Substitutions in a minibinder against a pyrroline-5-carboxylate reductase domain protein

The target is the pyrroline-5-carboxylate reductase catalytic N-terminal domain-containing protein from the Bacteroidota/Chlorobiota group.

Target sequence: MNIAIIGAGNIGGALAQGWAKSGHRIFFGVKDPAAFTSDALLAQYETITAHTIPEAAQAADLIVVSVPAKAVIDVANQLGQVSGKYIIETTNGSLGTSDFPNAVAALKAITGCPDVIKCFNSTGYENLLNPSYQGEGIDMFMAGNSHEAKEATRLLALELGCSECYDLGDDTRIPLVEQLAFVWTTLAFGSKLGRNIALKVLQR

Starting binder sequence: MSIYDRLFEHVKQYPATPDEYFEIIMDFLSDNGFAGLPDDIVDERRKYFKENFDKFLASDEGMKSVLEDLVNMILDYIFV

Predicted structure:
């Protein structure tokens, strides 16, 4: 599938690498493609290319938003109207002074896209690059209103190497998915376990 | 109540120097899961805070905005 990744930081880079290994085509959407600092990924993977944000979005079936939370509204404005595509929103943090309760709401309102899913926010980039702990995949968690977009998101999480991507419910559950990131940071930093930890649902 | 709301209520009504306010903020954040940040990351936030101290003092909205930026800068370091 053709995947646009808006933002080429640590999370965006980890996702790009993982899905390129699975045979997806990755279109990085960045402010300045000519100055793109992830050239190593472009050299290593022929299926990863760099573009402006509108160009990447136009080429893709699915758009991943992996920017600082405060940049989400500007990204949404650059995406413009989005139809027939899915959006995965990966950010953590406040949008700043805005009328939107969260990044998913902002993306829906500005782009008109109804198929926006919160996912990939609950762990550090190291875990997205290498999601295996002693032969077991980490778990991922998502929320959103679109069943079809959640199924696509879950398949992408499994292809990355997660053992599962749990559907925590509709848009009203987005705050719950956001709190999982807080659990992770509290354990990694507050409890001093370090970044090499991940969330896992254990079942008997 | 969000970490943003709790931080705002915690620092509200502290008449202090910029350095004293920053230590109050960072002590609160350390107690709420953001302990052990690298020194260069803390120094960047200290510089940002001092540069925006007039905005921080000017109104409740300014104070909230600067505090939100500090938390977001930590989250950006962690996740972006």
């Amino acid at each position: 599938m053709n995947i646009a990744i808006i933002g080429a930081g640590n999370i965006g880079g980890a996702l790009a690498q993982g899905w390129a290994k699975s045979g997806h085509r990755i279109f990085f959407g960045v402010k300045d493609p000519a100055a793109f600092t992830s050239d190593a990924l472009l050299a290593q993977y022929e299926t990863i290319t760099a573009h402006t944000i509108p160009e990447a979005a136009q080429a893709a079936d699915l758009i991943v938003v992996s920017v600082p939370a405060k940049a989400v509204i500007d990204v949404a404005n650059q995406l413009g109207q989005v139809s027939g595509k899915y959006i995965i929103e990966t950010t953590n943090g406040s949008l700043g002074t805005s009328d939107f309760p969260n990044a998913v709401a902002a993306l829906k309102a500005i782009t008109g896209c109804p198929d926006v899913i919160k996912c990939f926010n609950s762990t550090g980039y190291e875990n997205l690059l290498n999601p295996s702990y002693q032969g077991e995949g980490i778990d991922m968690f998502m929320a959103g209103n679109s069943h079809e977009a959640k199924e696509a998101t879950r398949l992408l999480a499994l292809e990355l190497g997660c053992s599962e991507c749990y559907d925590l419910g509709d848009d009203t559950r987005i705050p719950l998915v956001e709190q999982l990131a807080f659990v992770w940071t509290t354990l990694a930093f507050g409890s001093k376990l370090g970044r090499n930890i991940a969330l896992k649902v254990l079942q008997r | 109540m969000s970490i943003y709301d709790r931080l705002f209520e915690h620092v509200k009504q502290y008449p202090a120097t910029p350095d004293e306010y920053f230590e109050i903020i960072m002590d609160f954040l350390s107690d709420n899961g953001f302990a052990g940040l690298p020194d260069d990351i803390v120094d960047e936030r200290r510089k940002y805070f001092k540069e925006n101290f007039d905005k921080f003092l000017a109104s409740d909205e300014g104070m909230k905005s600067v505090l939100e930026d500090l938390v977001n800068m930590i989250l950006d370091y962690i996740f972006v």

All structures and changes in binding described here are predicted by a model, not measured in the lab.

Round 1. What happens when the starting binder takes the substitution phenylalanine 79 to valine, in helix 4?

Result: Computed binding goes down. The binder's Phe79 rests against the target's Asn92, Thr123, Ala181, Trp184 and Thr185, and with valine the model cannot place the binder reliably. Valine is also hydrophobic, but is probably too short to fill the space the ring occupies. The starting design remains the running best.

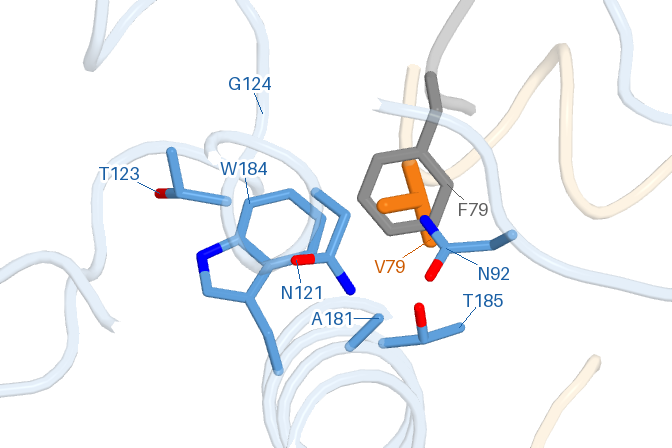
Phenylalanine 79 to valine, with the old side chain in gray, the new one in orange, and target residues Asn92, Asn121, Thr123, Gly124, Ala181, Trp184 and Thr185 in blue. Each close-up shows one of several predicted models, with close polar atoms joined by dashes; the description keeps to bonds found in a majority of the models.

Round 2. How does the binder fare with leucine 75 to asparagine, in the same helix?

Result: The substitution is predicted to impair binding and is dropped. Leu75 only grazes the target's Asn92 and Gly93, yet the asparagine variant has no dependable docked position. Such light contacts explain little, though a polar amide may disturb hydrophobic packing that holds this helix in place.

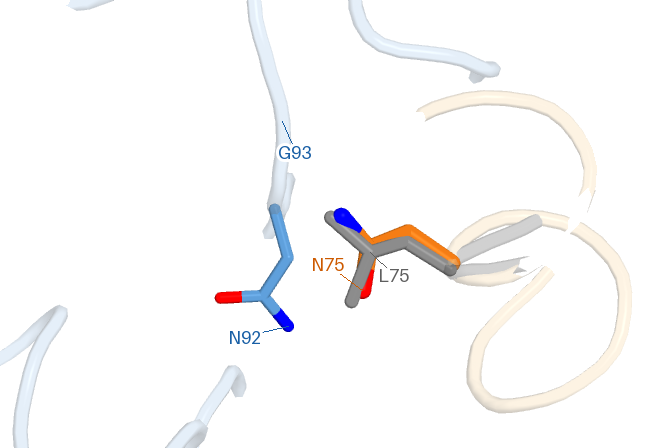
Leucine 75 to asparagine, beside target residues Asn92 and Gly93.

Round 3. What comes of pairing phenylalanine 34 to leucine, in a binder loop, with phenylalanine 79 to aspartate?

Result: Computed binding stays about level, and the pair is not kept. Leu34 lies against the target's Phe182, as Phe34 does. Asp79 gives up the ring's contacts, instead hydrogen bonding to the target's Asn10 and touching Asn10 and Tyr125.

Its neighbours shift too. The binder's Ile78 loses the target's Thr185, while Val80 trades its contacts with the target's Asn10 and Pro68 for a backbone hydrogen bond to Asn92 and packing against Trp184. This rearrangement may make up for the missing ring, or Leu34 may offset a loss. The pair does not separate these effects.

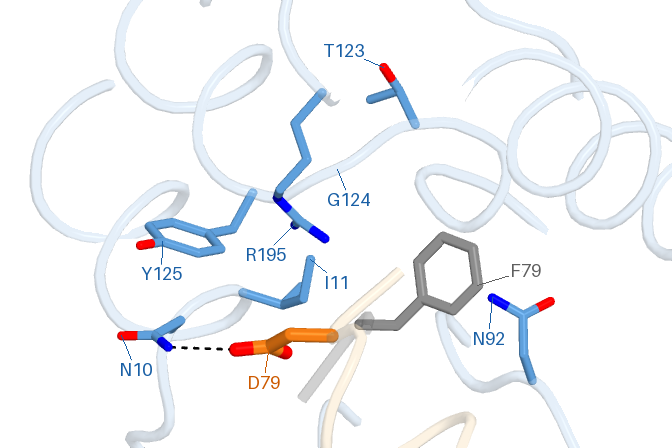
Phenylalanine 79 to aspartate, among target residues Asn10, Ile11, Asn92, Thr123, Gly124, Tyr125 and Arg195.

Round 4. What is the effect of glycine 33 to tyrosine, in that same loop?

Result: By the model, the binder is about as likely to bind as before, so glycine stays. Gly33 skims the target's Thr185, Thr186, Phe189 and Gly190. Tyr33 lays its ring against the target's Phe182, and the binder's Phe34 gains contact with Thr185. Added contact does not necessarily bring a better prediction.

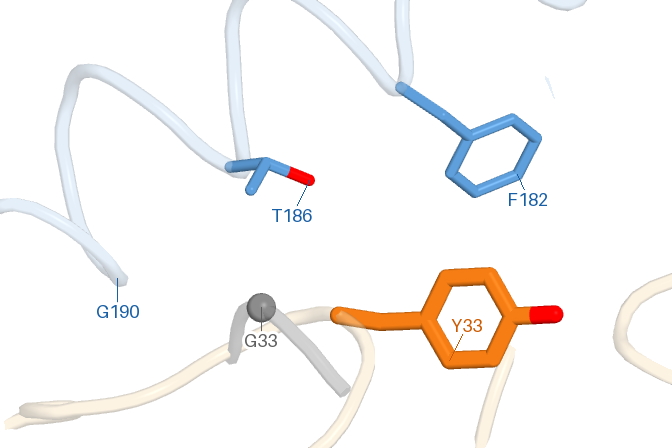
Glycine 33 to tyrosine, near target residues Phe182, Thr186 and Gly190.

Round 5. How does isoleucine 3 to methionine, in helix 1, compare with the running best?

Result: Predicted binding is essentially unchanged, and the substitution is set aside. Ile3 makes hydrophobic contact with the target's Phe182. Methionine could plausibly do likewise, but the modelled complex is too uncertain to show whether it does.

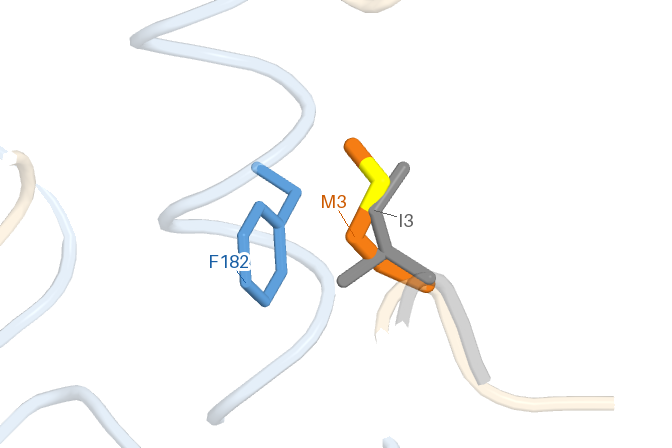
Isoleucine 3 to methionine, next to the target's Phe182.

Round 6. What follows from alanine 35 to aspartate, in the loop, together with lysine 47 to glutamate, in helix 3?

Result: Computed binding holds roughly steady, and neither is carried forward. Ala35 only brushes the target's Phe189 and Gly190, and Lys47 has no consistent partner on the target. Their marginal roles may be why the added negative charge matters little, although the variant's placement is uncertain.

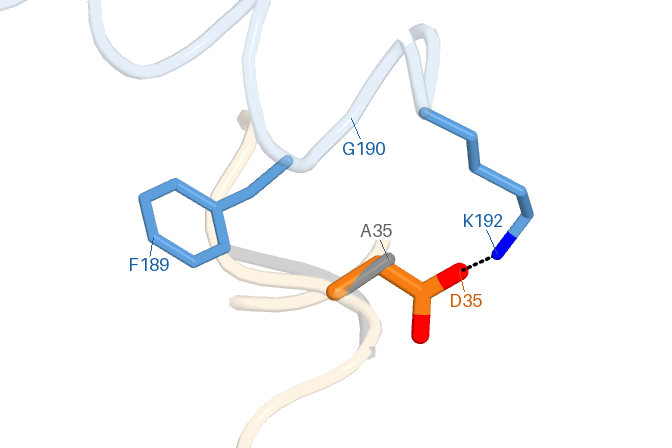
Alanine 35 to aspartate, with target residues Phe189, Gly190 and Lys192.

Round 7. What does phenylalanine 34 to tyrosine do?

Result: It makes little difference to predicted binding, and the starting design stands. Tyrosine adds a hydroxyl but keeps the aromatic ring, which still meets the target's Phe182. The binder's Ile3 loses its own contact with Phe182, with no evident net cost.

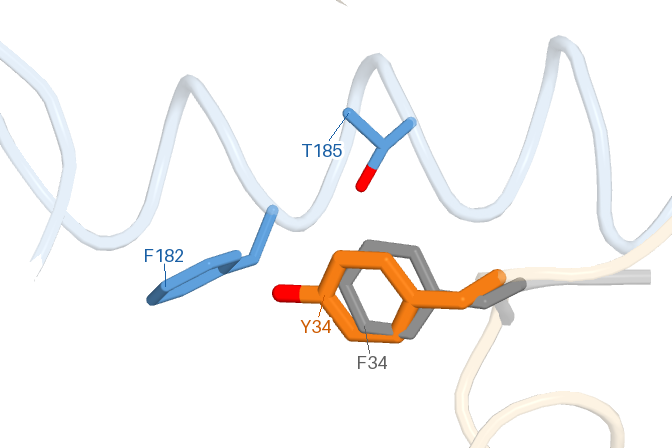
Phenylalanine 34 to tyrosine, beside target residues Phe182 and Thr185.

Round 8. How does the model respond to alanine 35 to valine plus valine 80 to leucine, at the binder's C terminus?

Result: Computed binding is about the same, so both are left behind. Val35, like alanine, scarcely reaches the target's Phe189 and Gly190. Leu80 keeps the backbone-to-backbone hydrogen bond with the target's Asn10 and the contact with Pro68, and adds a further backbone hydrogen bond to Asn10 and packing against Val67. There seems to be room for the longer side chain, but no clear reward.

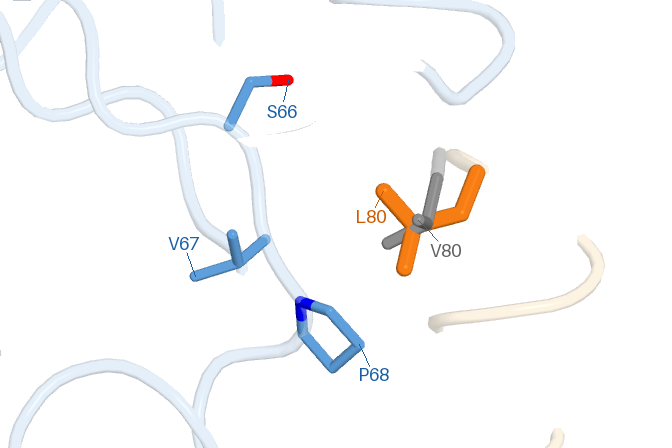
Valine 80 to leucine, alongside target residues Ser66, Val67 and Pro68.

Round 9. What happens when phenylalanine 34 to leucine comes with glutamate 68 to threonine, in helix 4?

Result: Computed binding goes up, and this variant becomes the running best. Leu34 preserves the hydrophobic contact with the target's Phe182, and the backbone of the binder's Gly33 gains a hydrogen bond to the target's Thr185. Glu68 lightly touches the target's Ser94 and Gly96, whereas Thr68 grazes only Ser94.

The smaller leucine may let the loop settle closer, or removing the charge at position 68 may help. Neither substitution is tested alone, so the credit belongs to the pair.

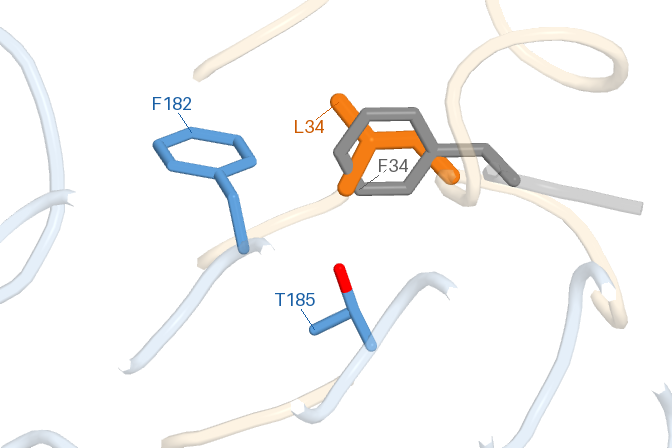
Phenylalanine 34 to leucine, beside target residues Phe182 and Thr185.

Round 10. With Leu34 and Thr68 in place, what is the effect of valine 80 to isoleucine?

Result: Predicted binding hardly moves, and valine is retained. Ile80 makes the same backbone hydrogen bond with the target's Asn10 and the same contact with Pro68. A bond between backbones needs no particular side chain, which may be why similar aliphatic residues serve about equally here.

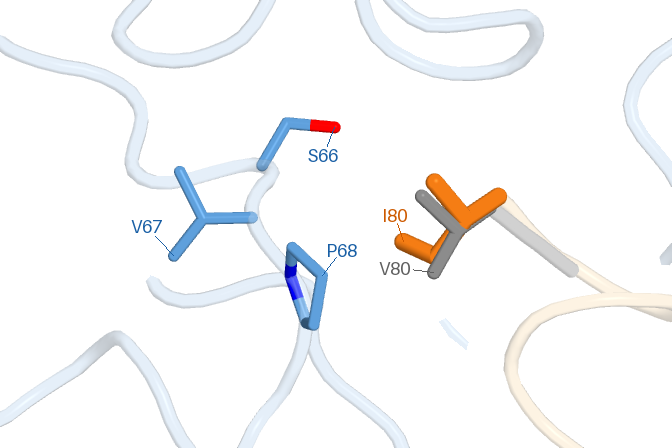
Valine 80 to isoleucine, alongside target residues Ser66, Val67 and Pro68.

Round 11. How does phenylalanine 79 to valine fare on this running best?

Result: The variant is far less likely to bind, by the model, and is discarded. The ring that lies against the target's Asn92, Thr123, Ala181, Trp184 and Thr185 is gone, and again no reliable complex emerges. Leu34 and Thr68 apparently cannot compensate for a small, branched side chain here.

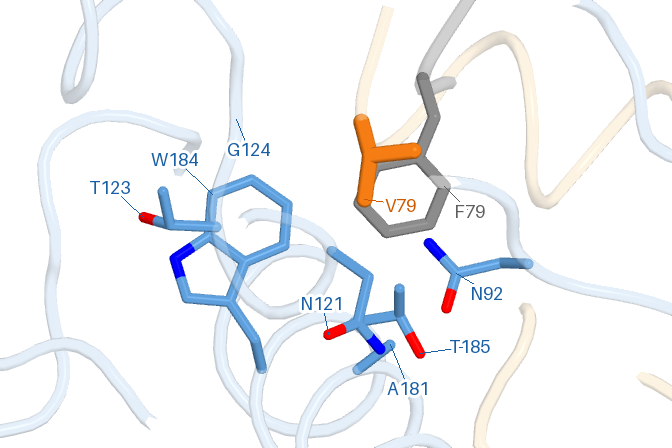
Phenylalanine 79 to valine, among target residues Asn92, Asn121, Thr123, Gly124, Ala181, Trp184 and Thr185.

Round 12. What about aspartate 69 to glutamate with phenylalanine 79 to leucine, both in helix 4?

Result: Together they are predicted to impair binding, and the running best is unchanged. Asp69 forms a salt bridge with the target's Lys70, and Phe79 fills the site by Trp184. The variant's docking is uncertain. Glutamate keeps the charge but lengthens its reach, while leucine stays hydrophobic but lacks the broad, flat ring, so either or both could spoil the fit.

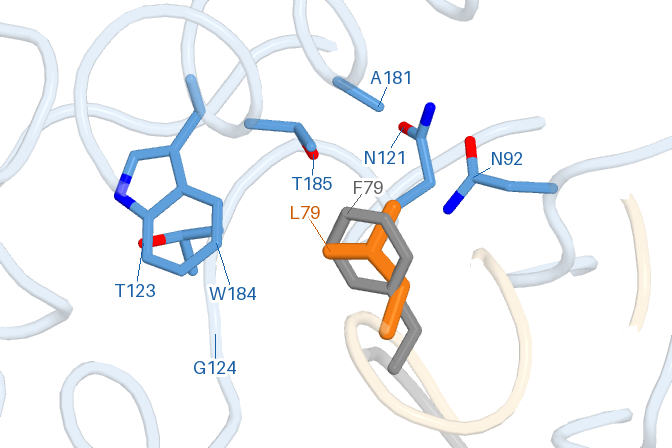
Phenylalanine 79 to leucine, among target residues Asn92, Asn121, Thr123, Gly124, Ala181, Trp184 and Thr185.

Round 13. What comes of alanine 35 to tyrosine combined with aspartate 69 to glycine?

Result: Computed binding goes down, and neither is kept. In the running best, Ala35 just reaches the target's Phe189 and Asp69 pairs with its Lys70, while the variant has no trustworthy bound arrangement. Glycine cannot form the salt bridge and tends to loosen helices, which is a plausible cause, but the bulky tyrosine may also contribute.

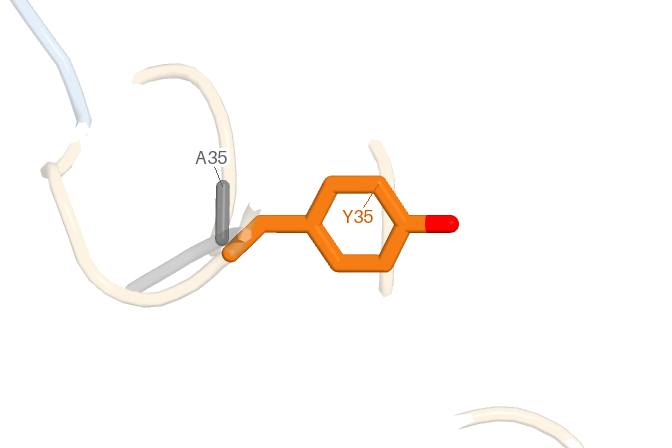
Alanine 35 to tyrosine, with no target residue close enough to be drawn.

Round 14. How does the binder fare with leucine 75 to arginine?

Result: By the model it is less likely to bind, so leucine stays. In this running best, Leu75 sits against the target's Phe182. Arg75 keeps that contact and also presses against the target's Asn92 and Gly93, but forms no salt bridge. Partly burying an unpaired charge may cost more than the extra contact returns. Together with the asparagine result, this suggests a preference for a nonpolar side chain.

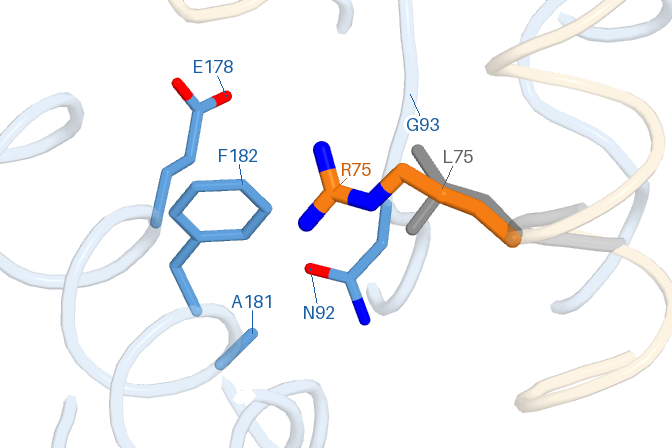
Leucine 75 to arginine, with target residues Asn92, Gly93, Glu178, Ala181 and Phe182.

Round 15. What does proline 15 to aspartate do, in the loop after helix 1?

Result: Computed binding goes up by a large margin, and Asp15 joins the running best. Neither proline nor aspartate has a lasting contact with the target, so the contacts do not explain the gain. A change in the loop's flexibility or the binder's charge is possible, but remains conjecture.

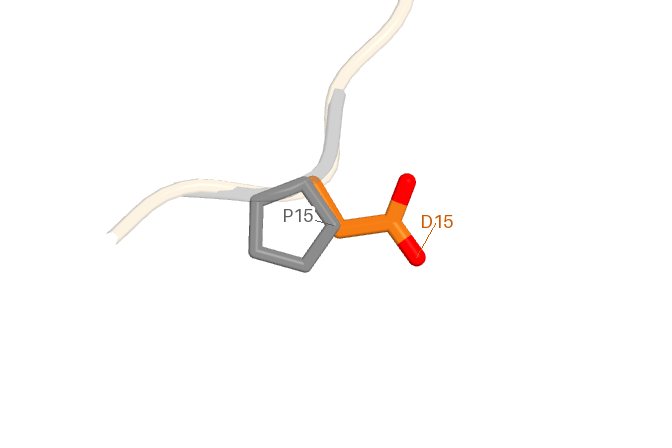
Proline 15 to aspartate, with no target residue near enough to show.

Round 16. What is the effect of aspartate 31 to asparagine, in helix 2?

Result: Predicted binding remains about where it is, and aspartate is kept. The substitution removes a charge while nearly preserving shape. Neither side chain engages the target consistently, which fits the neutral outcome.

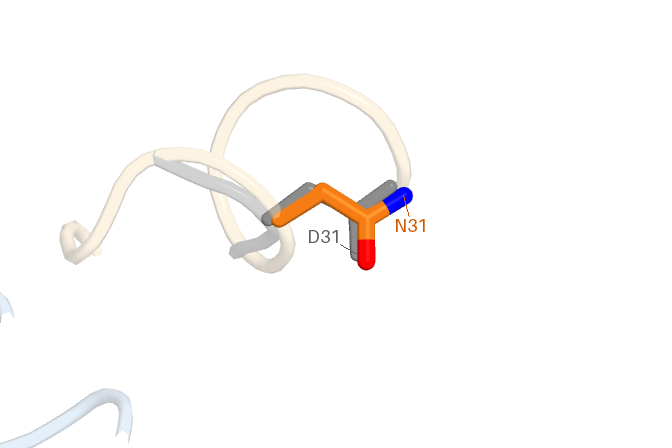
Aspartate 31 to asparagine, with no target residue within drawing distance.

Round 17. What happens with isoleucine 74 to alanine, in helix 4?

Result: The substitution is predicted to improve binding and is carried forward. Neither residue has steady contact with the target, but the interface changes elsewhere. The backbone of the binder's Asn32 gains hydrogen bonds to the target's Thr185 and to the backbone of Thr186, while the bond from the binder's Gly33 to Thr185 is lost. The binder's Leu37 also comes to rest on the target's Phe189. A smaller side chain at 74 may let the end of helix 2 and the following loop shift against the target's helix.

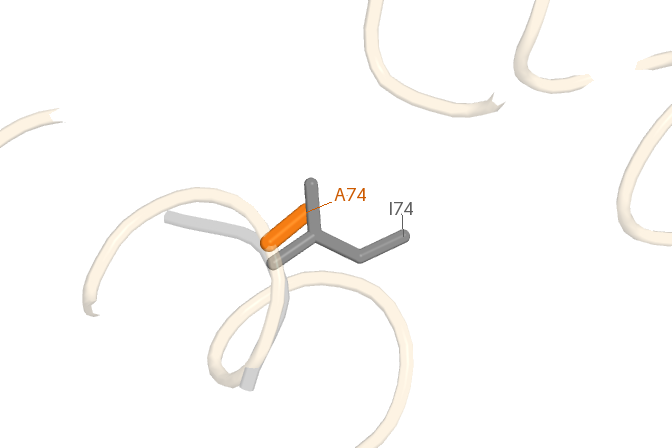
Isoleucine 74 to alanine, with no target residue close enough to appear.

The best design overall is the one from round 17, carrying proline 15 to aspartate, phenylalanine 34 to leucine, glutamate 68 to threonine and isoleucine 74 to alanine. By the model it is far more likely to bind than the starting design, and its interface is predicted with confidence.

Its sequence is: MSIYDRLFEHVKQYDATPDEYFEIIMDFLSDNGLAGLPDDIVDERRKYFKENFDKFLASDEGMKSVLTDLVNMALDYIFV

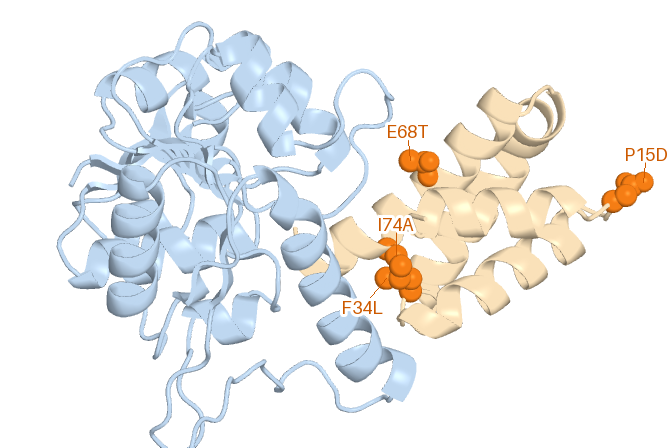
The whole final complex, with the target in pale blue, the binder in pale orange, and the side chains that differ from the start as orange spheres.

Against this target, the predictions favor an interface carried largely by the binder's helix 4. They favor an aromatic ring at position 79, against the target's Trp184 and its surroundings, and a nonpolar leucine at 75, by the target's Phe182. Aspartate at 69 supplies the salt bridge to the target's Lys70, though its importance is never tested alone. Position 80 bonds to the target's Asn10 through its backbone and tolerates valine, isoleucine or, in a paired substitution, leucine.

Other modelled contacts come from positions that are never varied. The binder's Tyr4 and Asn72 hydrogen bond to the backbone of the target's Ser94, Asp76 meets the target's Pro68, and Ile78 lies against the target's Thr185 and Phe189 with a backbone hydrogen bond to Arg195.

Along the target's helix, the predictions favor hydrophobic side chains at binder positions 3 and 34 to cover Phe182, with the binder's Asn32 backbone and Leu37 extending the contact. The best design also has Thr68, favored together with Leu34, and Asp15 and Ala74, which raise computed binding without steady target contacts of their own.

The predictions argue against valine at 79 and asparagine or arginine at 75, and for caution in replacing Asp69. Leucine at 79 lowers computed binding in one pairing, and aspartate there only breaks even in another, with rearranged contacts. Enlarging the side chains at 33 or 80 adds contact without a clear predicted gain.